# Fitting a minibinder to 7-carboxy-7-deazaguanine synthase

How can a small helical protein grip a surface made largely of loops, where charges, exposed backbone and hydrocarbon side chains lie close together? That is the problem posed by this site on 7-carboxy-7-deazaguanine synthase from Bacillota. Every structure and outcome here is a computational prediction, with no laboratory measurement behind it.

Target sequence: MNFKVVEKFVSINGEGTLAGQLAVFIRFAGCNLNCSYCDTTWANEKDVCYELNTAEDIYNYIKSTGVRNVTLTGGEPLLQKGIIDLLKLLSKHKEIHVEIETNGSVLLDEFLAIENPHSFTMDYKLPSSNMESKMLLDNFKYLTKKDTVKFVSGSIEDLEKAKYIIDTYKLTERTNVYISPVFGQISLDSIVEFMKCNNMNGVNMQIQLHKIIWNPNKRGV

Starting binder, 63 residues in two helices: MLRRIQRRLNRIDNQLALLANEVKRRAKRSGGGSPRDRRLLKIIDRLQDIVEAMMREVQEAMR

Modelled complex:
Amino acid sequence: MNFKVVEKFVSINGEGTLAGQLAVFIRFAGCNLNCSYCDTTWANEKDVCYELNTAEDIYNYIKSTGVRNVTLTGGEPLLQKGIIDLLKLLSKHKEIHVEIETNGSVLLDEFLAIENPHSFTMDYKLPSSNMESKMLLDNFKYLTKKDTVKFVSGSIEDLEKAKYIIDTYKLTERTNVYISPVFGQISLDSIVEFMKCNNMNGVNMQIQLHKIIWNPNKRGV
Amino acid sequence: MLRRIQRRLNRIDNQLALLANEVKRRAKRSGGGSPRDRRLLKIIDRLQDIVEAMMREVQEAMR
Repeated sequence: MNFKVVEKFVSINGEGTLAGQLAVFIRFAGCNLNCSYCDTTWANEKDVCYELNTAEDIYNYIKSTGVRNVTLTGGEPLLQKGIIDLLKLLSKHKEIHVEIETNGSVLLDEFLAIENPHSFTMDYKLPSSNMESKMLLDNFKYLTKKDTVKFVSGSIEDLEKAKYIIDTYKLTERTNVYISPVFGQISLDSIVEFMKCNNMNGVNMQIQLHKIIWNPNKRGV
Repeated sequence: MLRRIQRRLNRIDNQLALLANEVKRRAKRSGGGSPRDRRLLKIIDRLQDIVEAMMREVQEAMR
């Protein structure tokens, strides 16, 4: 039960329902997608430096920080062998809240049996990512009000597709729905205007706080 | 050096994880897992355990 951990650190959640709160970040190595605008491509490089951590190592680190929000991210956390064992260990500690950032291409069904609720923040990869065909639409039925679907949009075409998916699967009735810009590729006011013109009630527009606070390429934030 | 071995083990482990995910997706499409799909997943799981043991040996040697 060893996990390839690229980095562990305390920072601010940059997005999602807990944006602006302190969180302990555990970044795993390895992803199954090759998105055209991935923020963490360095963590998925074949030559990335990592350290093997047991589930207990990860928990002891979290405990040492005194921070209650835990964000499992990466790469793709749900690809890690033994991730269920880590989630079960963390679920025993009611004082912490675990958020799992996942790219939407891994089946969620085997993670639902864990008693203590963790929350998923699941990407829907839009056309400009070149990874839309990898999205598992069946995952939407596993999401609830504690969870989030995030659409990172780089173009009007992306926004049109996001609207289509949101409407078709009635996502705003099921979970929290966010639209965010691909940094540097679409203007924030264009997103707002699109939302206004399309009456996108129940959808949240969100900027990524860490890209405002720090250099967009800075690691460990 | 040990860093080269560590990098090669990382590549192997990543490929095994991707293969496992692909088999799981295939099983989902075909109705929840044929006996063949389950056998493949068991074999992949054993390979992942072996690679993990190798990665642990390398990490200990690098300390």

Each trial mutates the binder and compares it with the baseline, the best design so far.

## Trial 1: glutamine 6 to isoleucine

Problem: In the binder's first helix, Gln6 rests against the target's Tyr50, hydrogen bonding through both backbone and side chain. Can isoleucine take over?

Solution: The mutant is predicted to bind worse and is set aside. It cannot be placed reliably on the target, perhaps because isoleucine lacks the amide that holds Tyr50's backbone.

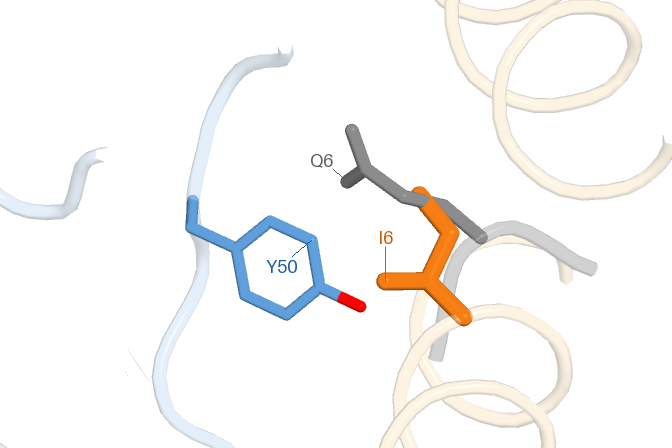
Glutamine 6 to isoleucine beside target Tyr50, with the old side chain gray, the new one orange and target residues blue. Each close-up shows one of several predicted models, with close polar atoms joined by dashes; the description keeps to bonds found in a majority of the models.

## Trial 2: arginine 25 to isoleucine

Problem: Farther along that helix, Arg25 touches target Leu136 and hydrogen bonds to the backbone of Lys134. What does isoleucine do here?

Solution: This design is predicted to bind far better and becomes the baseline. Ile25 contacts both Leu107 and Leu136, suggesting that this patch prefers hydrocarbon to charge. Binder Asn21 gains a hydrogen bond to the target's Ser105 backbone, while binder Lys28 and Arg63 lose their links to Tyr142 and Glu51, respectively.

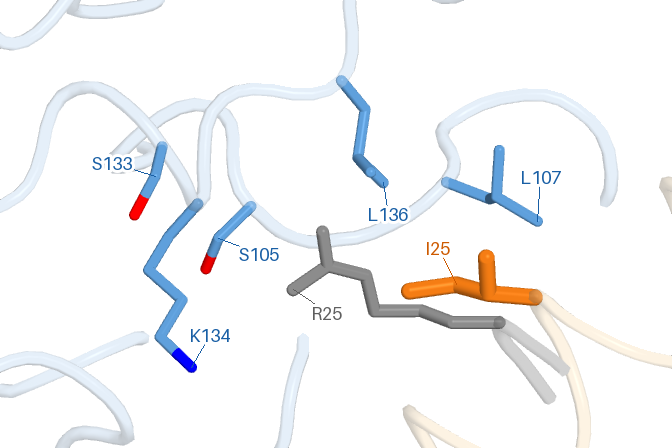
Arginine 25 to isoleucine near target Leu107, Lys134 and Leu136.

## Trial 3: glutamate 52 to aspartate

Problem: Glu52, in the second helix, touches target Met1 and hydrogen bonds to Asn2's side chain and backbone. Does a shorter acid serve?

Solution: Predicted binding is worse, so glutamate stays. Asp52 still bonds to Asn2's side chain but misses its backbone and Met1, probably for lack of reach. Binder Arg56 also loses touch with target Leu52.

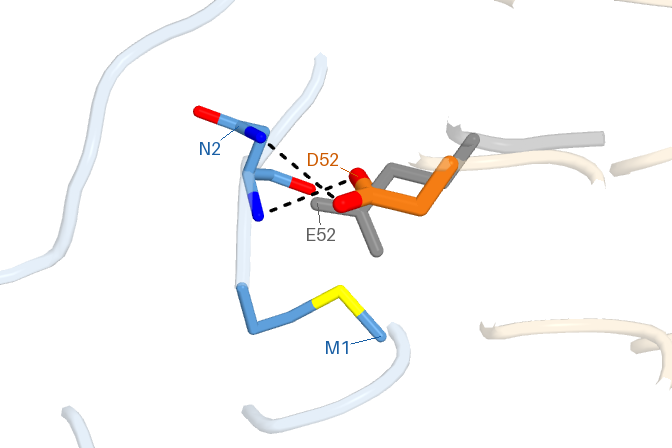
Glutamate 52 to aspartate beside target Met1 and Asn2.

## Trial 4: asparagine 10 to proline and lysine 28 to leucine

Problem: Asn10 hydrogen bonds to target Lys4 and touches Tyr50, while Lys28 lies against Leu107 and forms a salt bridge with Asp109. How do two nonpolar replacements fare?

Solution: The pair is predicted to bind far worse and is dropped. Pro10 touches Lys4 and Tyr50, and Leu28 touches Leu107 and Asp138, but neither keeps its predecessor's polar bond. Binder Asn14 and Gln59 also lose hydrogen bonds. Proline may distort the helix, though the blame cannot be divided.

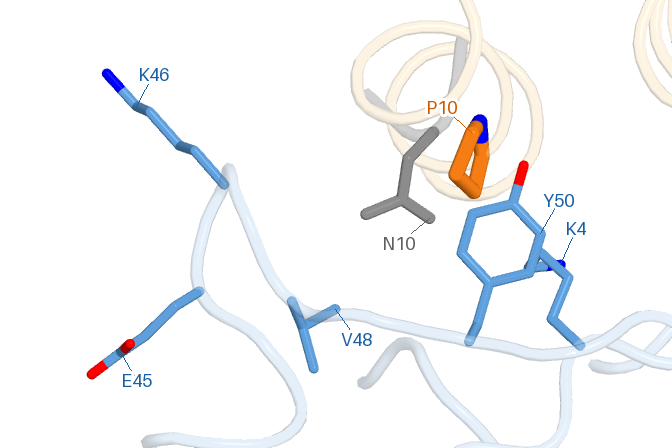
Asparagine 10 to proline near target Lys4 and Tyr50.

## Trial 5: lysine 28 to aspartate

Problem: Lys28 still touches target Leu107 and pairs with Asp109. What follows from reversing its charge?

Solution: The reversal is predicted to bind worse and is discarded. Asp28 keeps the Leu107 contact but sits close to Asp109 and Asp138, so repulsion probably replaces attraction.

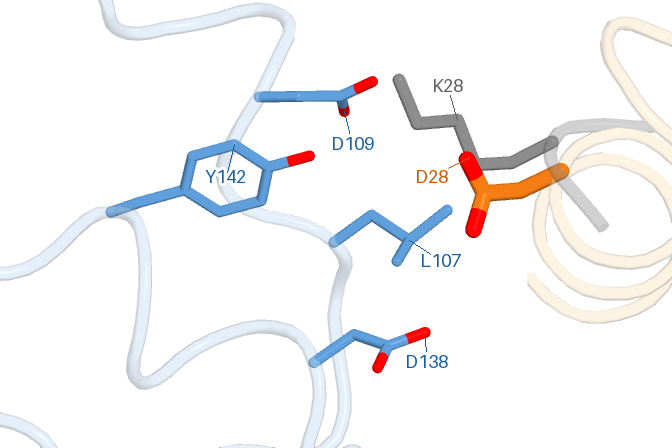
Lysine 28 to aspartate near target Leu107, Asp109 and Asp138.

## Trial 6: asparagine 10 to phenylalanine

Problem: Asn10 bonds to target Lys4 and rests against Tyr50. How does an aromatic ring compare?

Solution: Predicted binding is about the same, and the baseline stands. Phe10 spreads across Lys4, Ala29, Gly30, Val48 and Tyr50, and binder Lys28 regains its bond to Tyr142. However, positions 10 and 14 both lose hydrogen bonds to Lys4, which may offset the gains.

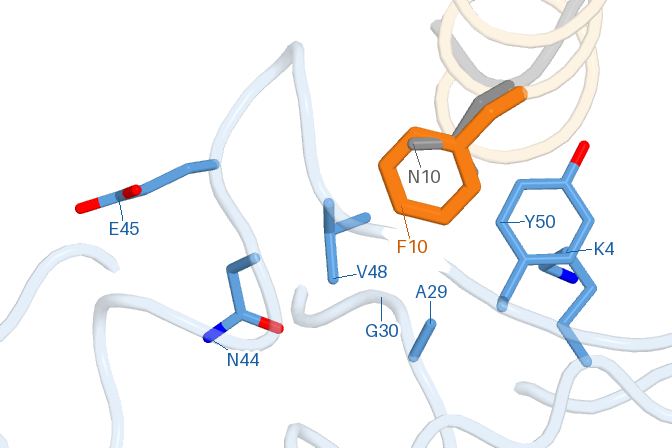
Asparagine 10 to phenylalanine among target Lys4, Ala29, Gly30, Val48 and Tyr50.

## Trial 7: isoleucine 25 to phenylalanine

Problem: Ile25 lies against target Leu107 and Leu136. What happens with a larger hydrophobic residue?

Solution: Phenylalanine is predicted to bind far worse, so isoleucine remains. No dependable arrangement of the complex emerges. The rigid ring may be too bulky for this patch.

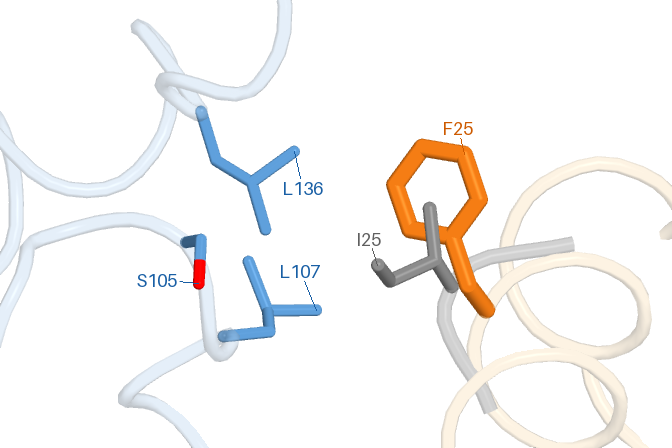
Isoleucine 25 to phenylalanine near target Leu107 and Leu136.

## Trial 8: isoleucine 25 to valine

Problem: Valine is one carbon smaller than Ile25. How does it fare against the same target leucines?

Solution: It is predicted to bind worse and is not kept. Val25 still touches Leu107 and Leu136, and binder Lys28 recovers its bond to Tyr142, so the contacts alone do not explain the decline. Valine may fill the space less completely.

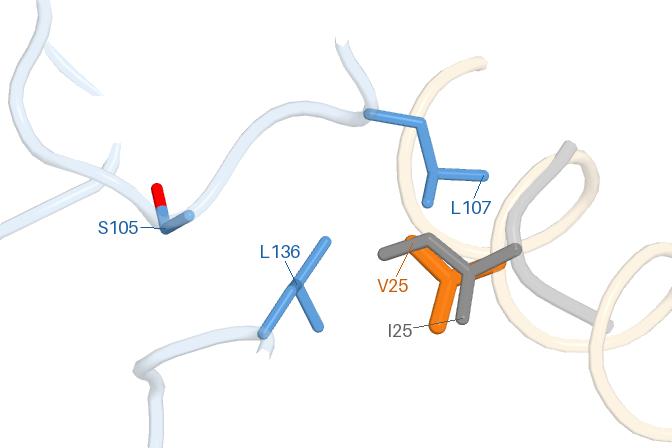
Isoleucine 25 to valine near target Leu107 and Leu136.

## Trial 9: methionine 55 to arginine

Problem: In the second helix, Met55 nestles against target Lys4 and Tyr50. Does another long side chain, this one charged, suit the spot?

Solution: With arginine, the binder is predicted to bind far worse, and methionine stays. The binder's placement becomes uncertain, plausibly because a positive charge is unwelcome beside Lys4.

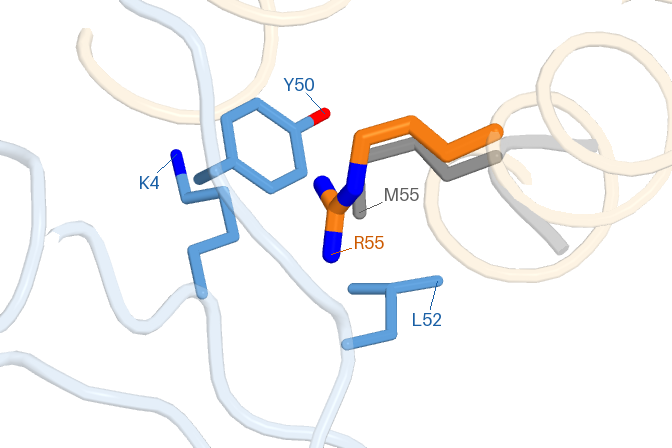
Methionine 55 to arginine near target Lys4, Tyr50 and Leu52.

## Trial 10: asparagine 10 to glycine

Problem: Asn10 still engages target Lys4 and Tyr50. What if its side chain is removed?

Solution: The glycine design is predicted to bind better and becomes the baseline. Gly10 hydrogen bonds to Tyr50 through its backbone, although binder Asn14 loses its bond to Lys4. Glycine usually destabilizes helices, but here it may let the backbone approach the target. Simple crowding seems an incomplete explanation, since phenylalanine is tolerated.

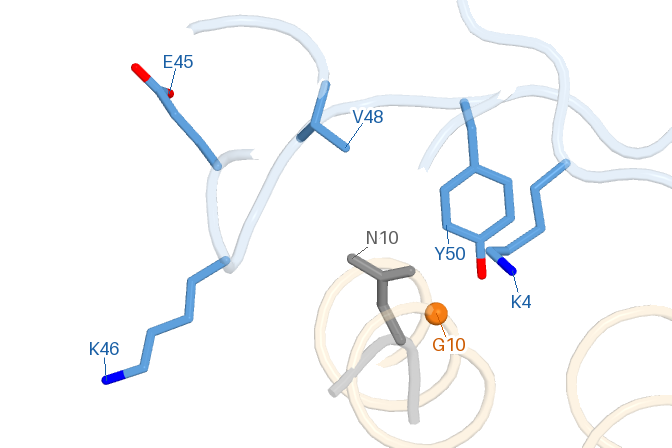
Asparagine 10 to glycine near target Lys4 and Tyr50.

## Trial 11: glutamine 6 to tryptophan and arginine 56 to serine

Problem: Gln6 hydrogen bonds to target Tyr50 and lies against it, while Arg56 touches Asn2. What comes of enlarging one and shrinking the other?

Solution: Together they are predicted to bind worse, and neither is kept. Trp6 touches target Tyr50 and Leu52 without hydrogen bonding, and Ser56 bonds to Asn2. Binder Arg7, Gly10 and Glu52 lose hydrogen bonds too. Losing the Gln6 amide may matter, as with isoleucine, but serine could contribute.

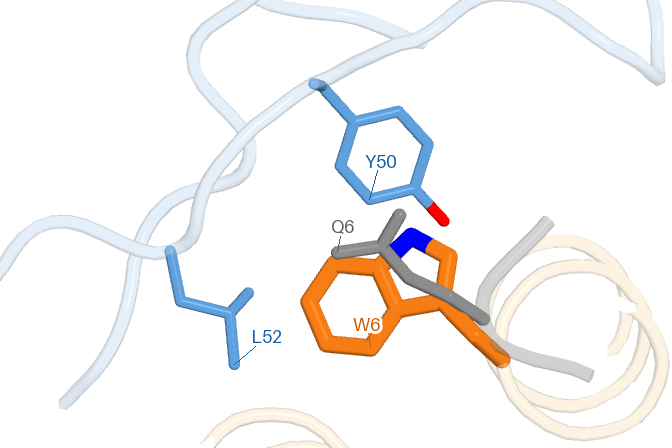
Glutamine 6 to tryptophan beside target Tyr50 and Leu52.

## Trial 12: aspartate 45 to serine

Problem: Asp45, in the second helix, meets target Lys81 with a salt bridge and a backbone hydrogen bond. Does its charge matter?

Solution: Predicted binding hardly changes, so aspartate stays. Ser45 keeps the backbone bond and offers Lys81 a side-chain hydrogen bond, apparently an adequate substitute.

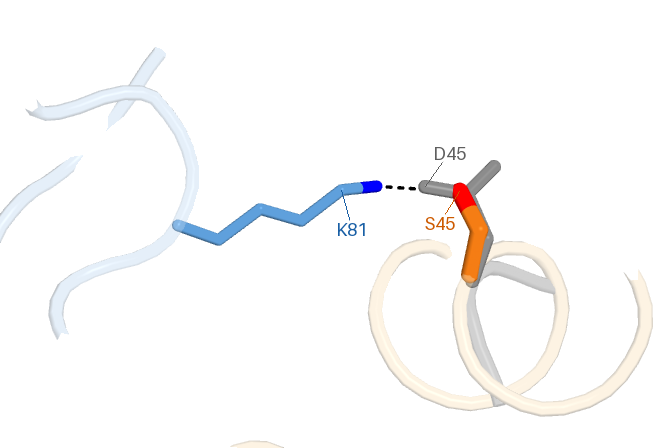
Aspartate 45 to serine beside target Lys81.

## Trial 13: lysine 28 to histidine and glutamate 52 to methionine

Problem: Lys28 touches target Leu107 and pairs with Asp109, while Glu52 touches Met1 and bonds to Asn2. What if both give up their charges?

Solution: The combination is predicted to bind better and becomes the baseline. His28 stays against Leu107 and hydrogen bonds to Asp138, and Met52 touches target Asn2 and Leu52. Binder Gly10 gains a backbone bond to Lys4, and Arg56 bonds to Asn2. Histidine may suit the acidic surroundings while methionine supplies length and nonpolar contact, but neither can be credited alone.

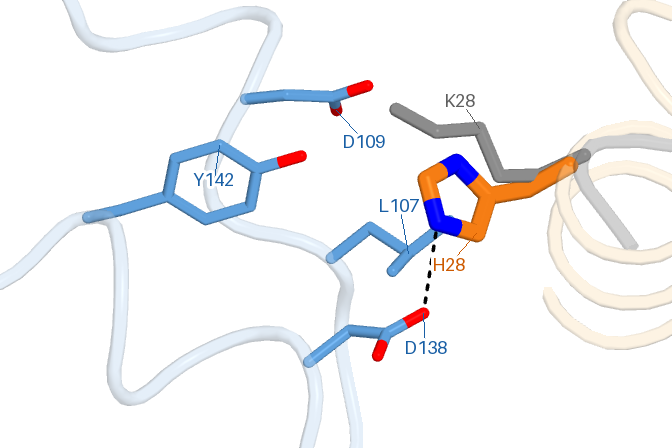
Lysine 28 to histidine near target Leu107, Asp109 and Asp138.

## Trial 14: aspartate 45 to serine and arginine 56 to glutamate

Problem: Asp45 pairs with target Lys81, and Arg56 now hydrogen bonds to Asn2. What does changing both do?

Solution: The prediction is essentially unchanged, and the baseline holds. Ser45 again bonds to Lys81, while Glu56 bonds to Asn2 and also touches target Leu52. Each keeps its polar partner, which may explain the tie.

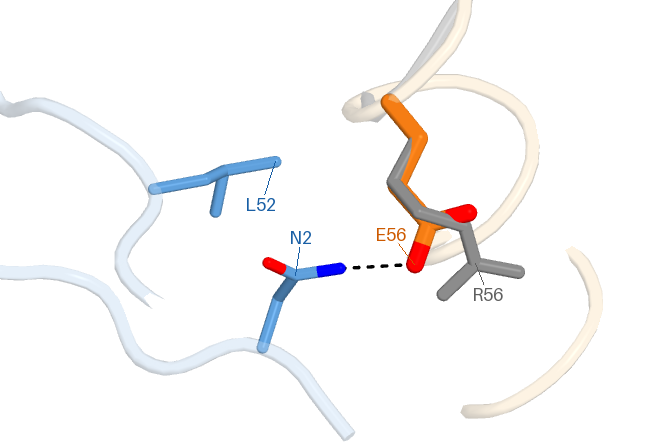
Arginine 56 to glutamate near target Asn2 and Leu52.

## Trial 15: arginine 56 to glutamate

Problem: Arg56 touches and bonds to target Asn2. What does the charge reversal do by itself?

Solution: It is predicted to bind about equally well, so arginine remains. Glu56 makes the same kinds of contact with Asn2, whose neutral amide can partner either charge.

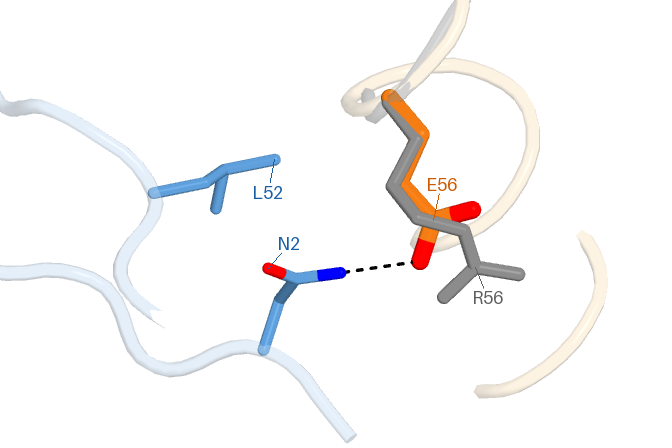
Arginine 56 to glutamate, made alone, near target Asn2 and Leu52.

## The resulting design

The best design comes from trial 13 and carries Gly10, Ile25, His28 and Met52. It is predicted to bind far better than the starting binder, with a confidently modelled interface.

Final sequence: MLRRIQRRLGRIDNQLALLANEVKIRAHRSGGGSPRDRRLLKIIDRLQDIVMAMMREVQEAMR

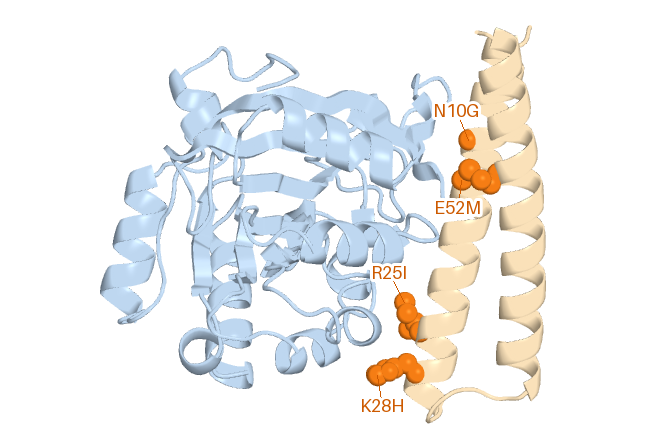
The final complex, with the target pale blue, the binder pale orange and side chains that differ from the start as orange spheres.

## What this target wants

On the first helix, the predictions favor a medium-sized hydrophobic residue at binder position 25, against target Leu107 and Leu136, where isoleucine beats arginine, valine and phenylalanine. Around target Tyr50 and Lys4, they favor hydrogen bonds from glutamine at position 6 and the backbone of glycine at 10.

On the second helix, they favor keeping methionine at 55 against Tyr50. Methionine at 52, near target Asn2 and Leu52, is favored together with histidine at 28, near Asp138. Positions 45 and 56 accept the polar alternatives tested singly. Binder Asp13, Lys24 and Asp49 form salt bridges with target Lys4, Glu110 and Lys81, respectively, though their importance is untested.

The predictions argue against isoleucine at 6, an acid at 28, a shortened acid at 52, arginine at 55, and proline at 10 combined with leucine at 28.